Reshaping a nanobody against a Lachnospiraceae lysozyme

Target, lysozyme from Lachnospiraceae (possibly a single domain): MIDVRRAVIKLDGFAEDDAEDIRRCLMTLYSVRVGEQPLDRDFGIDNSFLDRPVNIAKNLFALEVIEKTKKYEKRAEVDKVEYEFQKTGQMIPIIYLKKRGDEA

Starting binder, a 118-residue nanobody: QVQLVESGGGLVQAGGSLRLSCAASGSTSSIDAMGWYRQAPGKQRDFLAVILDGGETTYADSVKGRFTISRDNAKNTAYLQMNSLKVEDTAVYYCAAWELPNTIHEYWGQGTQVTVSS

Computed backbone of the complex, before any changes:
Amino acid sequence: MIDVRRAVIKLDGFAEDDAEDIRRCLMTLYSVRVGEQPLDRDFGIDNSFLDRPVNIAKNLFALEVIEKTKKYEKRAEVDKVEYEFQKTGQMIPIIYLKKRGDEA
Amino acid sequence: QVQLVESGGGLVQAGGSLRLSCAASGSTSSIDAMGWYRQAPGKQRDFLAVILDGGETTYADSVKGRFTISRDNAKNTAYLQMNSLKVEDTAVYYCAAWELPNTIHEYWGQGTQVTVSS
């Protein structure tokens, strides 16, 4: 099972002040479950699919992170998501982000 | 290197149906997911639906029950069936595709206009 609350955020290519602010924003975004913010029910991560088979859950989680990062942290772009297995059978996602590039 | 081409947009009356298609070409064997977004004038691009290469789907709450995503793996094509259309569904609809999750590549189509008239 993916442990979204313990997600690790890795930022690359940001100025230190921006990185600190972006990390704080992303930590909040990824730790909140969708529907828990009464003023914005879309804020946070939908974790309803995390009980699915591992490869399905990994891909659905990556897509959810891509989508929510685009919506709520426009300075960052998700580069990859890796998963670290724990003794408990849980997986900790490691989310790599870079500066959002210019539009093509 | 993946190119996406949307088709099927147009003018439709409220309550009607429309089916969008998104054909992928190029290095399509690496595509793990395809999806649909839309952008109305003056709004941010909104997620609608995604389908994984194994068939698993996820929908935005705003379109559940009205929109259905599907794919034909032999044609490398994703579809968005849109039923019970409302004026509020008027937007440019974009197809997207992803290589996931270890090295994310993201591809976008040019968009197709859907206009729902009352």

The site spans the target's helical residues I56, N59, L60, A62, L63, I66, E67, K70 and K71, strand residues V78 to V81, and R52 in a loop. The nanobody meets it mainly through its CDR2 and CDR3 loops, while framework residues Y37 and F47 contact target E67. Numbering is sequential along each chain, with no antibody scheme applied. All structures and binding outcomes here are computed, and none has been measured.

1. Changing E to D at position 56, T to L at position 58 and H to K at position 105 is predicted to help binding. In CDR2, the shorter D56 gives up a salt bridge and packing with target R52 but stays against target I56, and the binder's T57 backbone gains a hydrogen bond to R52. L58 packs against target L60, which threonine only grazed, so better hydrophobic coverage may explain the gain. Position 105, in CDR3, makes no lasting contact either way. All three substitutions carry forward into the best design so far.

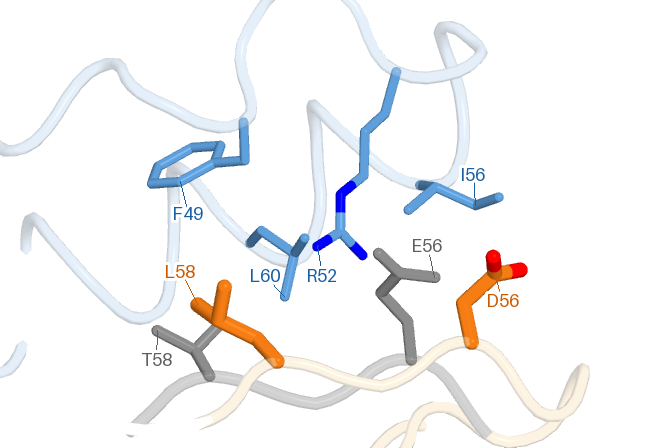
E to D at position 56 and T to L at position 58 near target R52, I56 and L60, with old side chains gray, new ones orange and target residues blue. Each close-up shows one of several predicted models, with close polar atoms joined by dashes; the description keeps to bonds found in a majority of the models.

2. With L to Y at position 52, L to F at position 100 and T to A at position 103, predicted affinity drops sharply relative to the best design so far. L52 in CDR2 normally rests on target I56, N59 and L60, and L100 in CDR3 on target N59 and L63, while T103 only brushes the strand. The variant has no reliable placement on the target, perhaps because aromatic rings crowd the helix.

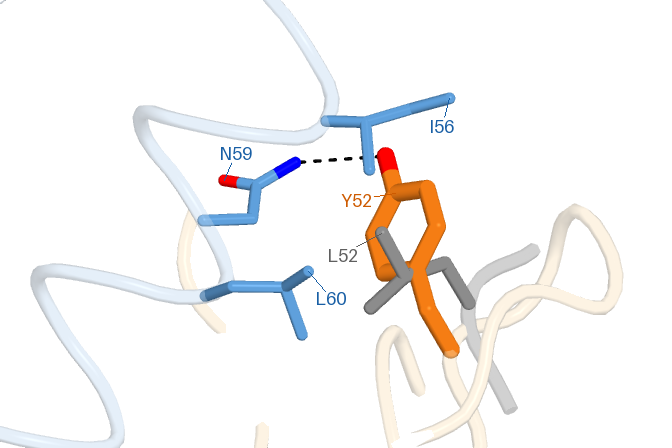
L to Y at position 52, beside target I56, N59 and L60.

3. It would seem that L to I at position 100 and E to Y at position 106 leave predicted affinity far lower. Isoleucine branches closer to the backbone than leucine and may fit target N59 and L63 less well. Tyrosine cannot replace the salt bridge from E106, in CDR3, to target K70. The binding position becomes uncertain, and either substitution could be responsible.

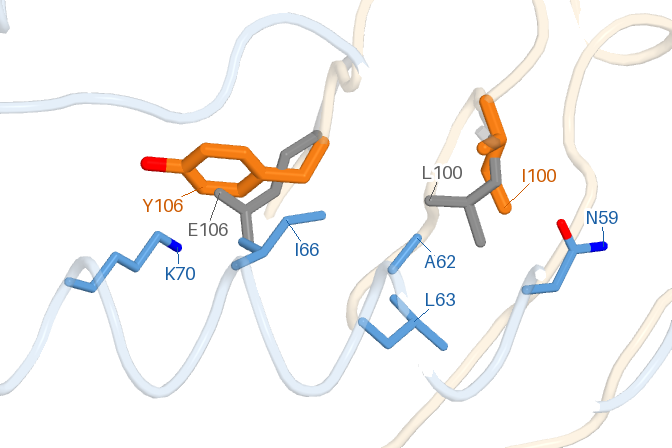
L to I at position 100 and E to Y at position 106, overlaid on the earlier pose near target N59, L63 and K70.

4. A variant carrying D to R at position 56, L to V at position 100 and N to Y at position 102 badly underperforms the best design so far in modelled binding. No dependable complex emerges. Arginine puts a positive charge near target R52, and valine may fall short of target L63. N102, in CDR3, had only skimmed target K80 and V81.

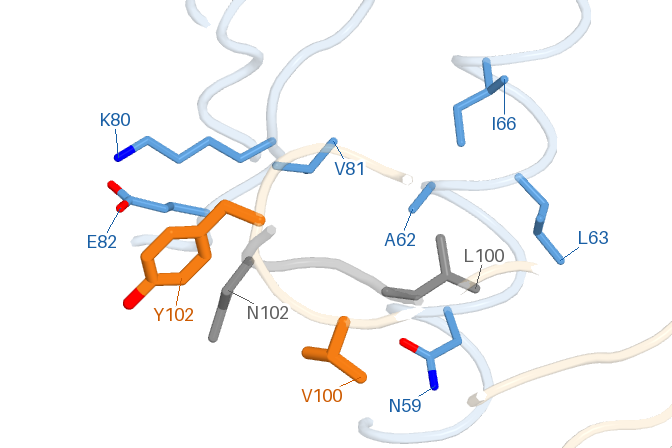
L to V at position 100 and N to Y at position 102, overlaid on the earlier pose near target L63, K80 and V81.

5. Substituting L to A at position 52 and L to N at position 58 is predicted to hurt binding severely. Both binder leucines cover target L60, and L52 also reaches target I56 and N59. A tiny alanine and a polar asparagine probably leave this greasy patch poorly covered, and the variant finds no settled position.

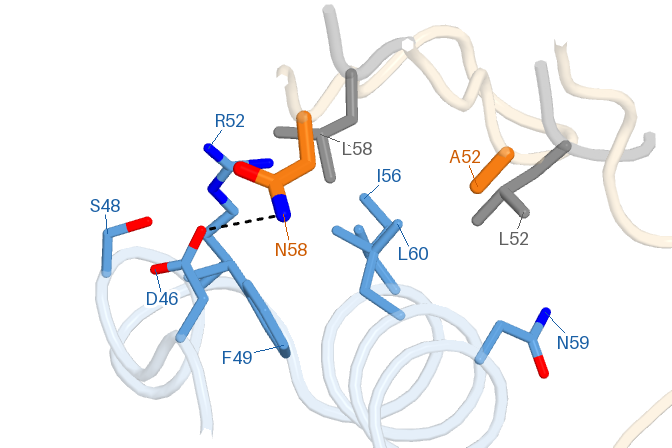
L to A at position 52 and L to N at position 58, near target I56, N59 and L60.

6. Computed affinity falls steeply after L to A at position 52, L to T at position 100 and I to V at position 104. I104, in CDR3, packs against target I66, D79 and K80 and shares a backbone hydrogen bond with D79. All three substitutions shorten a packing side chain, which may be why no convincing complex forms.

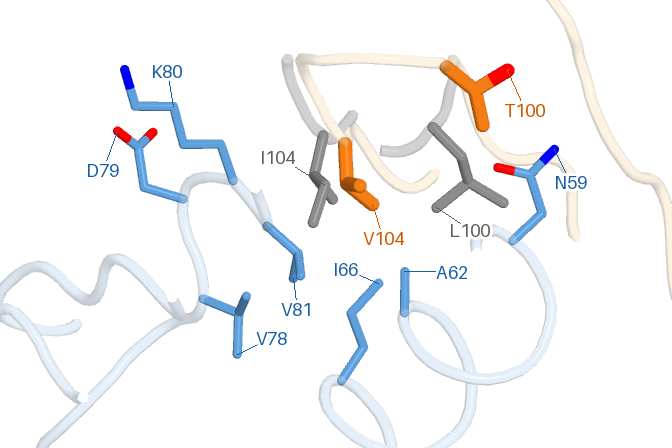
L to T at position 100 and I to V at position 104, overlaid on the earlier pose near target N59, I66 and D79.

7. The combination of L to Y at position 58 and L to D at position 100 leaves expected affinity much lower. Tyrosine brings a bulky ring to the contact with target L60. Aspartate would put a charge against hydrophobic target L63, where shedding its surrounding water is likely to be costly. The binder cannot be placed with confidence.

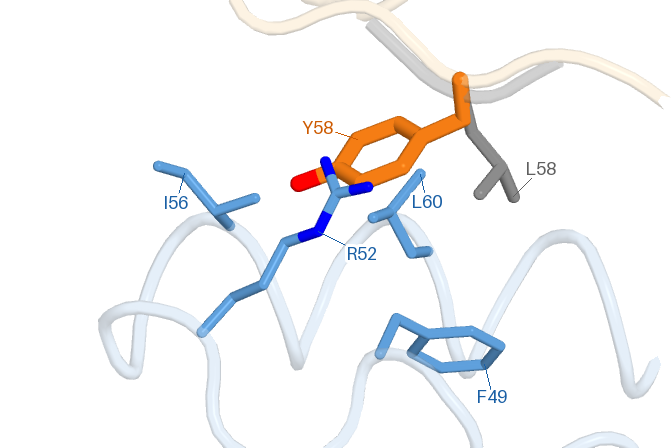
L to Y at position 58, overlaid on the earlier pose near target F49, R52 and L60.

8. Here the binder carries L to Y at position 52, L to Q at position 58 and L to F at position 100, and it trails far behind the best design so far in predicted binding. The aromatic pair from variant 2 returns, now with a polar glutamine where leucine met target L60. The pose is again unresolved, so glutamine's own effect cannot be separated out.

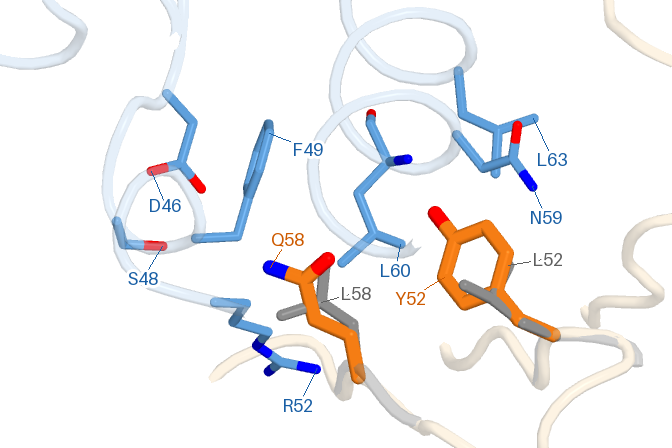
L to Y at position 52 and L to Q at position 58, overlaid on the earlier pose near target N59, L60 and L63.

9. Changing D to Y at position 32, L to V at position 58 and N to V at position 102 does major harm to modelled binding. D32, in CDR1, only grazes target N59, and N102 is similarly peripheral. Valine, shaped like the original threonine at 58, may not reach target L60 well. These modest contacts do not fully explain why the variant loses any clear pose.

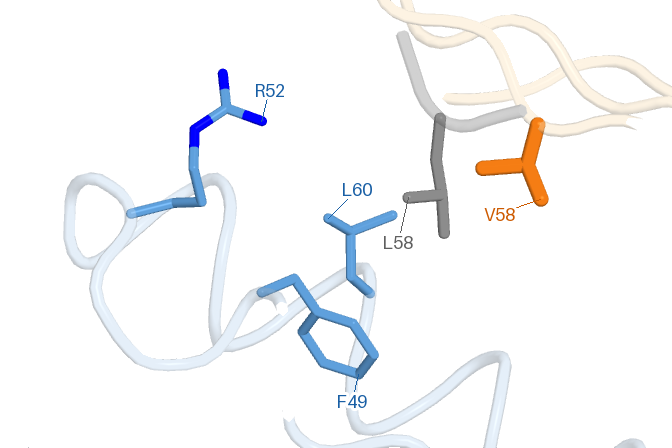
L to V at position 58, near target F49, R52 and L60.

10. Following L to N at position 100 and T to R at position 103, predicted affinity decreases greatly. Asparagine is close to leucine in size but polar, so it probably makes a poor partner for target L63. Arginine, replacing a faint contact with target D79 and K80, might pair with the former or repel the latter. With no trustworthy pose, neither can be confirmed.

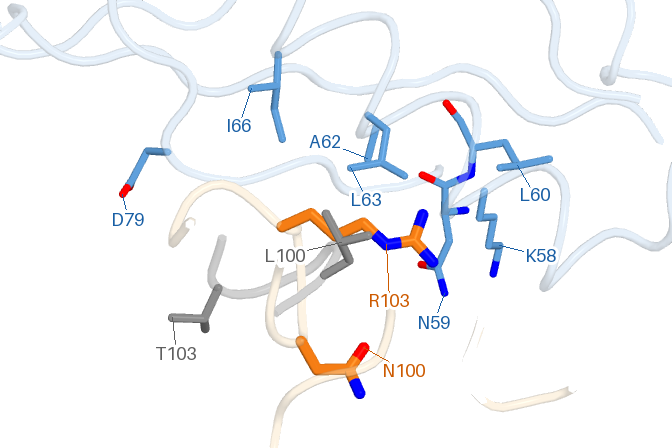
L to N at position 100 and T to R at position 103, overlaid on the earlier pose near target N59, L63 and D79.

11. It appears that D to W at position 56 and I to Q at position 104 leave computed affinity far lower. Tryptophan needs much more room beside target I56 than aspartate does, and glutamine offers target I66 a polar group in place of a hydrocarbon. Either could account for the absence of a well-defined complex.

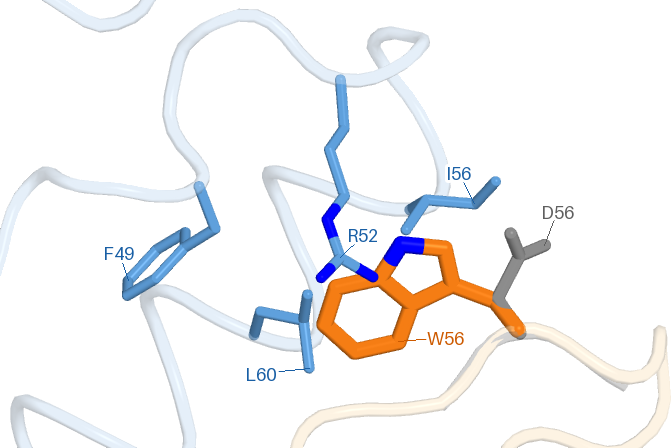
D to W at position 56, overlaid on the earlier pose near target R52, I56 and L60.

12. A binder with V to L at position 50, D to L at position 56 and L to V at position 100 falls well short of the best design so far in predicted binding. V50, in CDR2, and L100 both press on target L63, while D56 lies against target I56. All the replacements are hydrophobic, yet the pose is uncertain, suggesting that shape or the lost charge matters too.

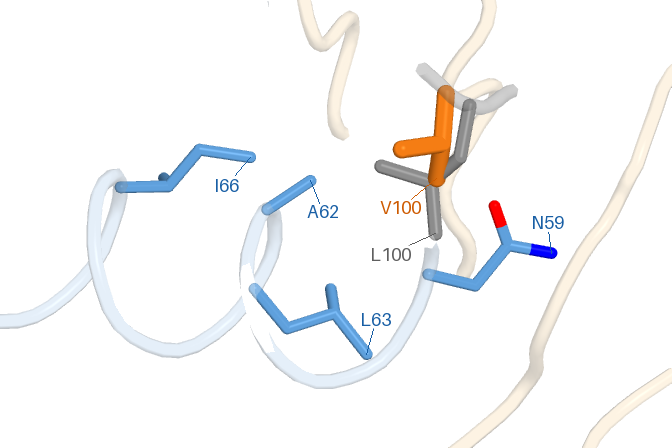
L to V at position 100, overlaid on the earlier pose near target N59, L63 and I66.

13. Substituting L to G at position 58 and I to F at position 104 is expected to weaken binding drastically. Glycine removes the side chain that covers target L60 and may loosen CDR2. Phenylalanine may be too broad for the space between target I66 and the strand at D79 and K80. No credible binding arrangement results.

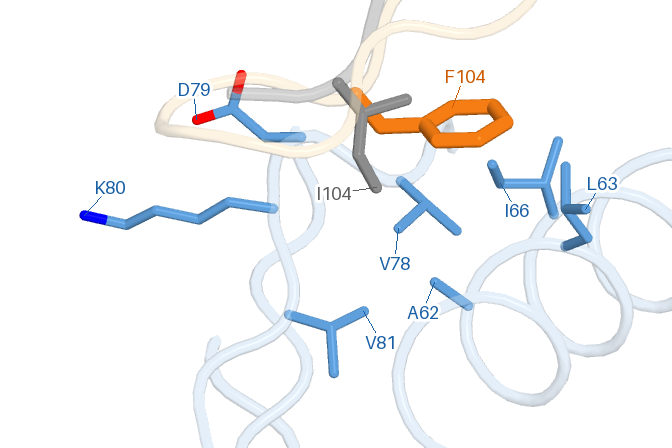
I to F at position 104, overlaid on the earlier pose near target I66, D79 and K80.

14. Modelled affinity decreases sharply with D to P at position 32 and E to R at position 106. Arginine turns the attraction to target K70 into a likely repulsion. Proline replaces only a marginal contact with target N59, but could distort CDR1. The variant has no clear position on the target.

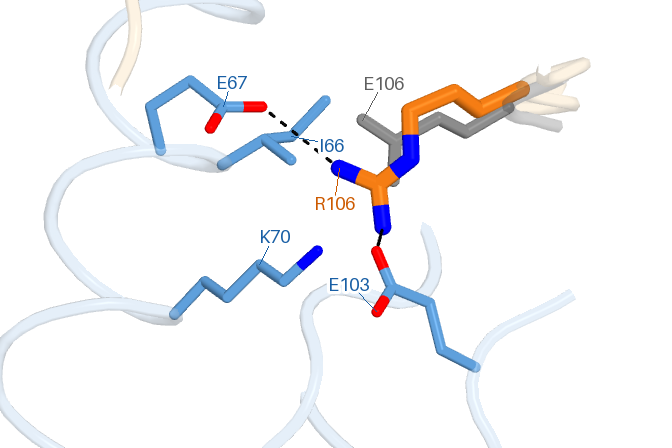
E to R at position 106, near target I66, E67 and K70.

15. Together, P to M at position 101 and I to H at position 104 leave predicted affinity much lower. In CDR3, M101 loses proline's backbone hydrogen bond to target V81 and makes no lasting contact. H104 keeps the backbone bond to target D79 and still lies against target I66 and K80, but no longer packs on D79. Its flat, polar ring may fill this space less well than isoleucine.

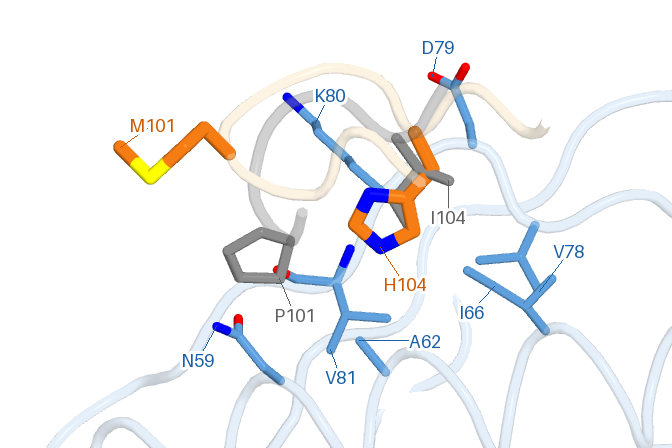
P to M at position 101 and I to H at position 104, near target I66, D79, K80 and V81.

16. The variant carrying P to E at position 101 and T to N at position 103 outperforms the best design so far in predicted binding. N103 hydrogen-bonds to target D79, which threonine only brushed, and this plausibly drives the gain. E101, like methionine before it, loses the bond to target V81 and holds no regular contact. That bond therefore seems dispensable here, which points toward H104 as the likelier problem in variant 15. Both substitutions are kept.

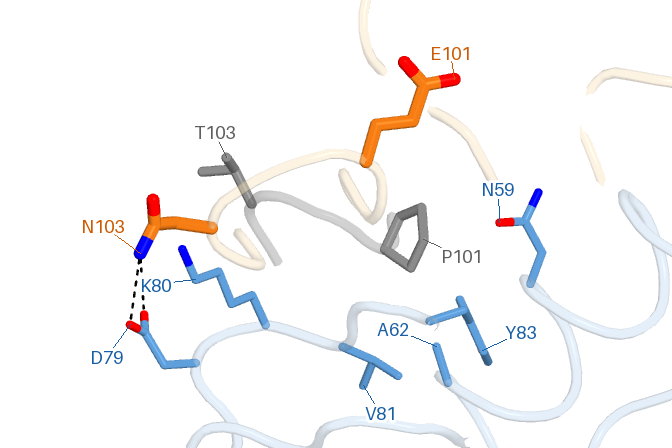
P to E at position 101 and T to N at position 103, near target D79, K80 and V81.

The best design overall is variant 16, which differs from the start by D56, L58, E101, N103 and K105. It is predicted to bind far better than the starting nanobody, though its modelled interface is only moderately confident.

Final sequence: QVQLVESGGGLVQAGGSLRLSCAASGSTSSIDAMGWYRQAPGKQRDFLAVILDGGDTLYADSVKGRFTISRDNAKNTAYLQMNSLKVEDTAVYYCAAWELENNIKEYWGQGTQVTVSS

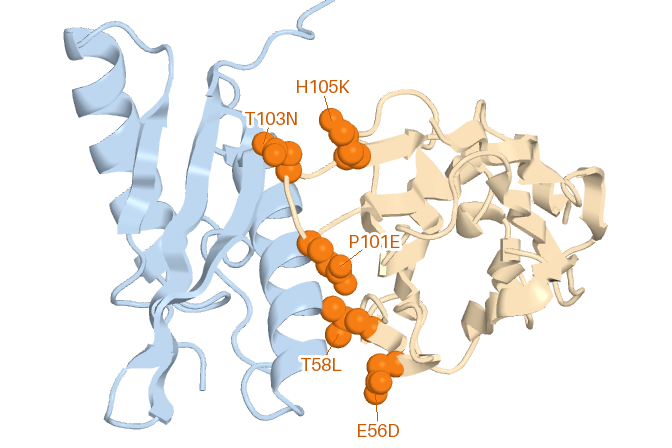
The whole final complex, with the target pale blue, the binder pale orange and side chains that differ from the start as orange spheres.

For this target, the predictions favor closely fitted hydrophobic side chains along the helix. Binder L52 and L58 cover target L60, with L52 also reaching I56 and N59, while binder V50, W98 and L100 gather around target L63. Binder I104 lies between target I66 and the strand and holds a backbone bond to D79.

Around that core, the predictions favor polar partners. On the binder, these are an acidic E106 for target K70, the amide of N103 for target D79, the hydroxyl of Y37 for target E67, and the T57 backbone for target R52, next to a small D56. Binder R45 sits close to target K70, a pairing of like charges that remains untested.

The modelled results argue against shrinking, enlarging or adding polarity to the leucines at 52, 58 and 100 or the isoleucine at 104, against bulky residues at 56, and against losing the acid at 106. Every variant changes several residues at once, so these preferences are inferences from recurring patterns, with no substitution tested alone.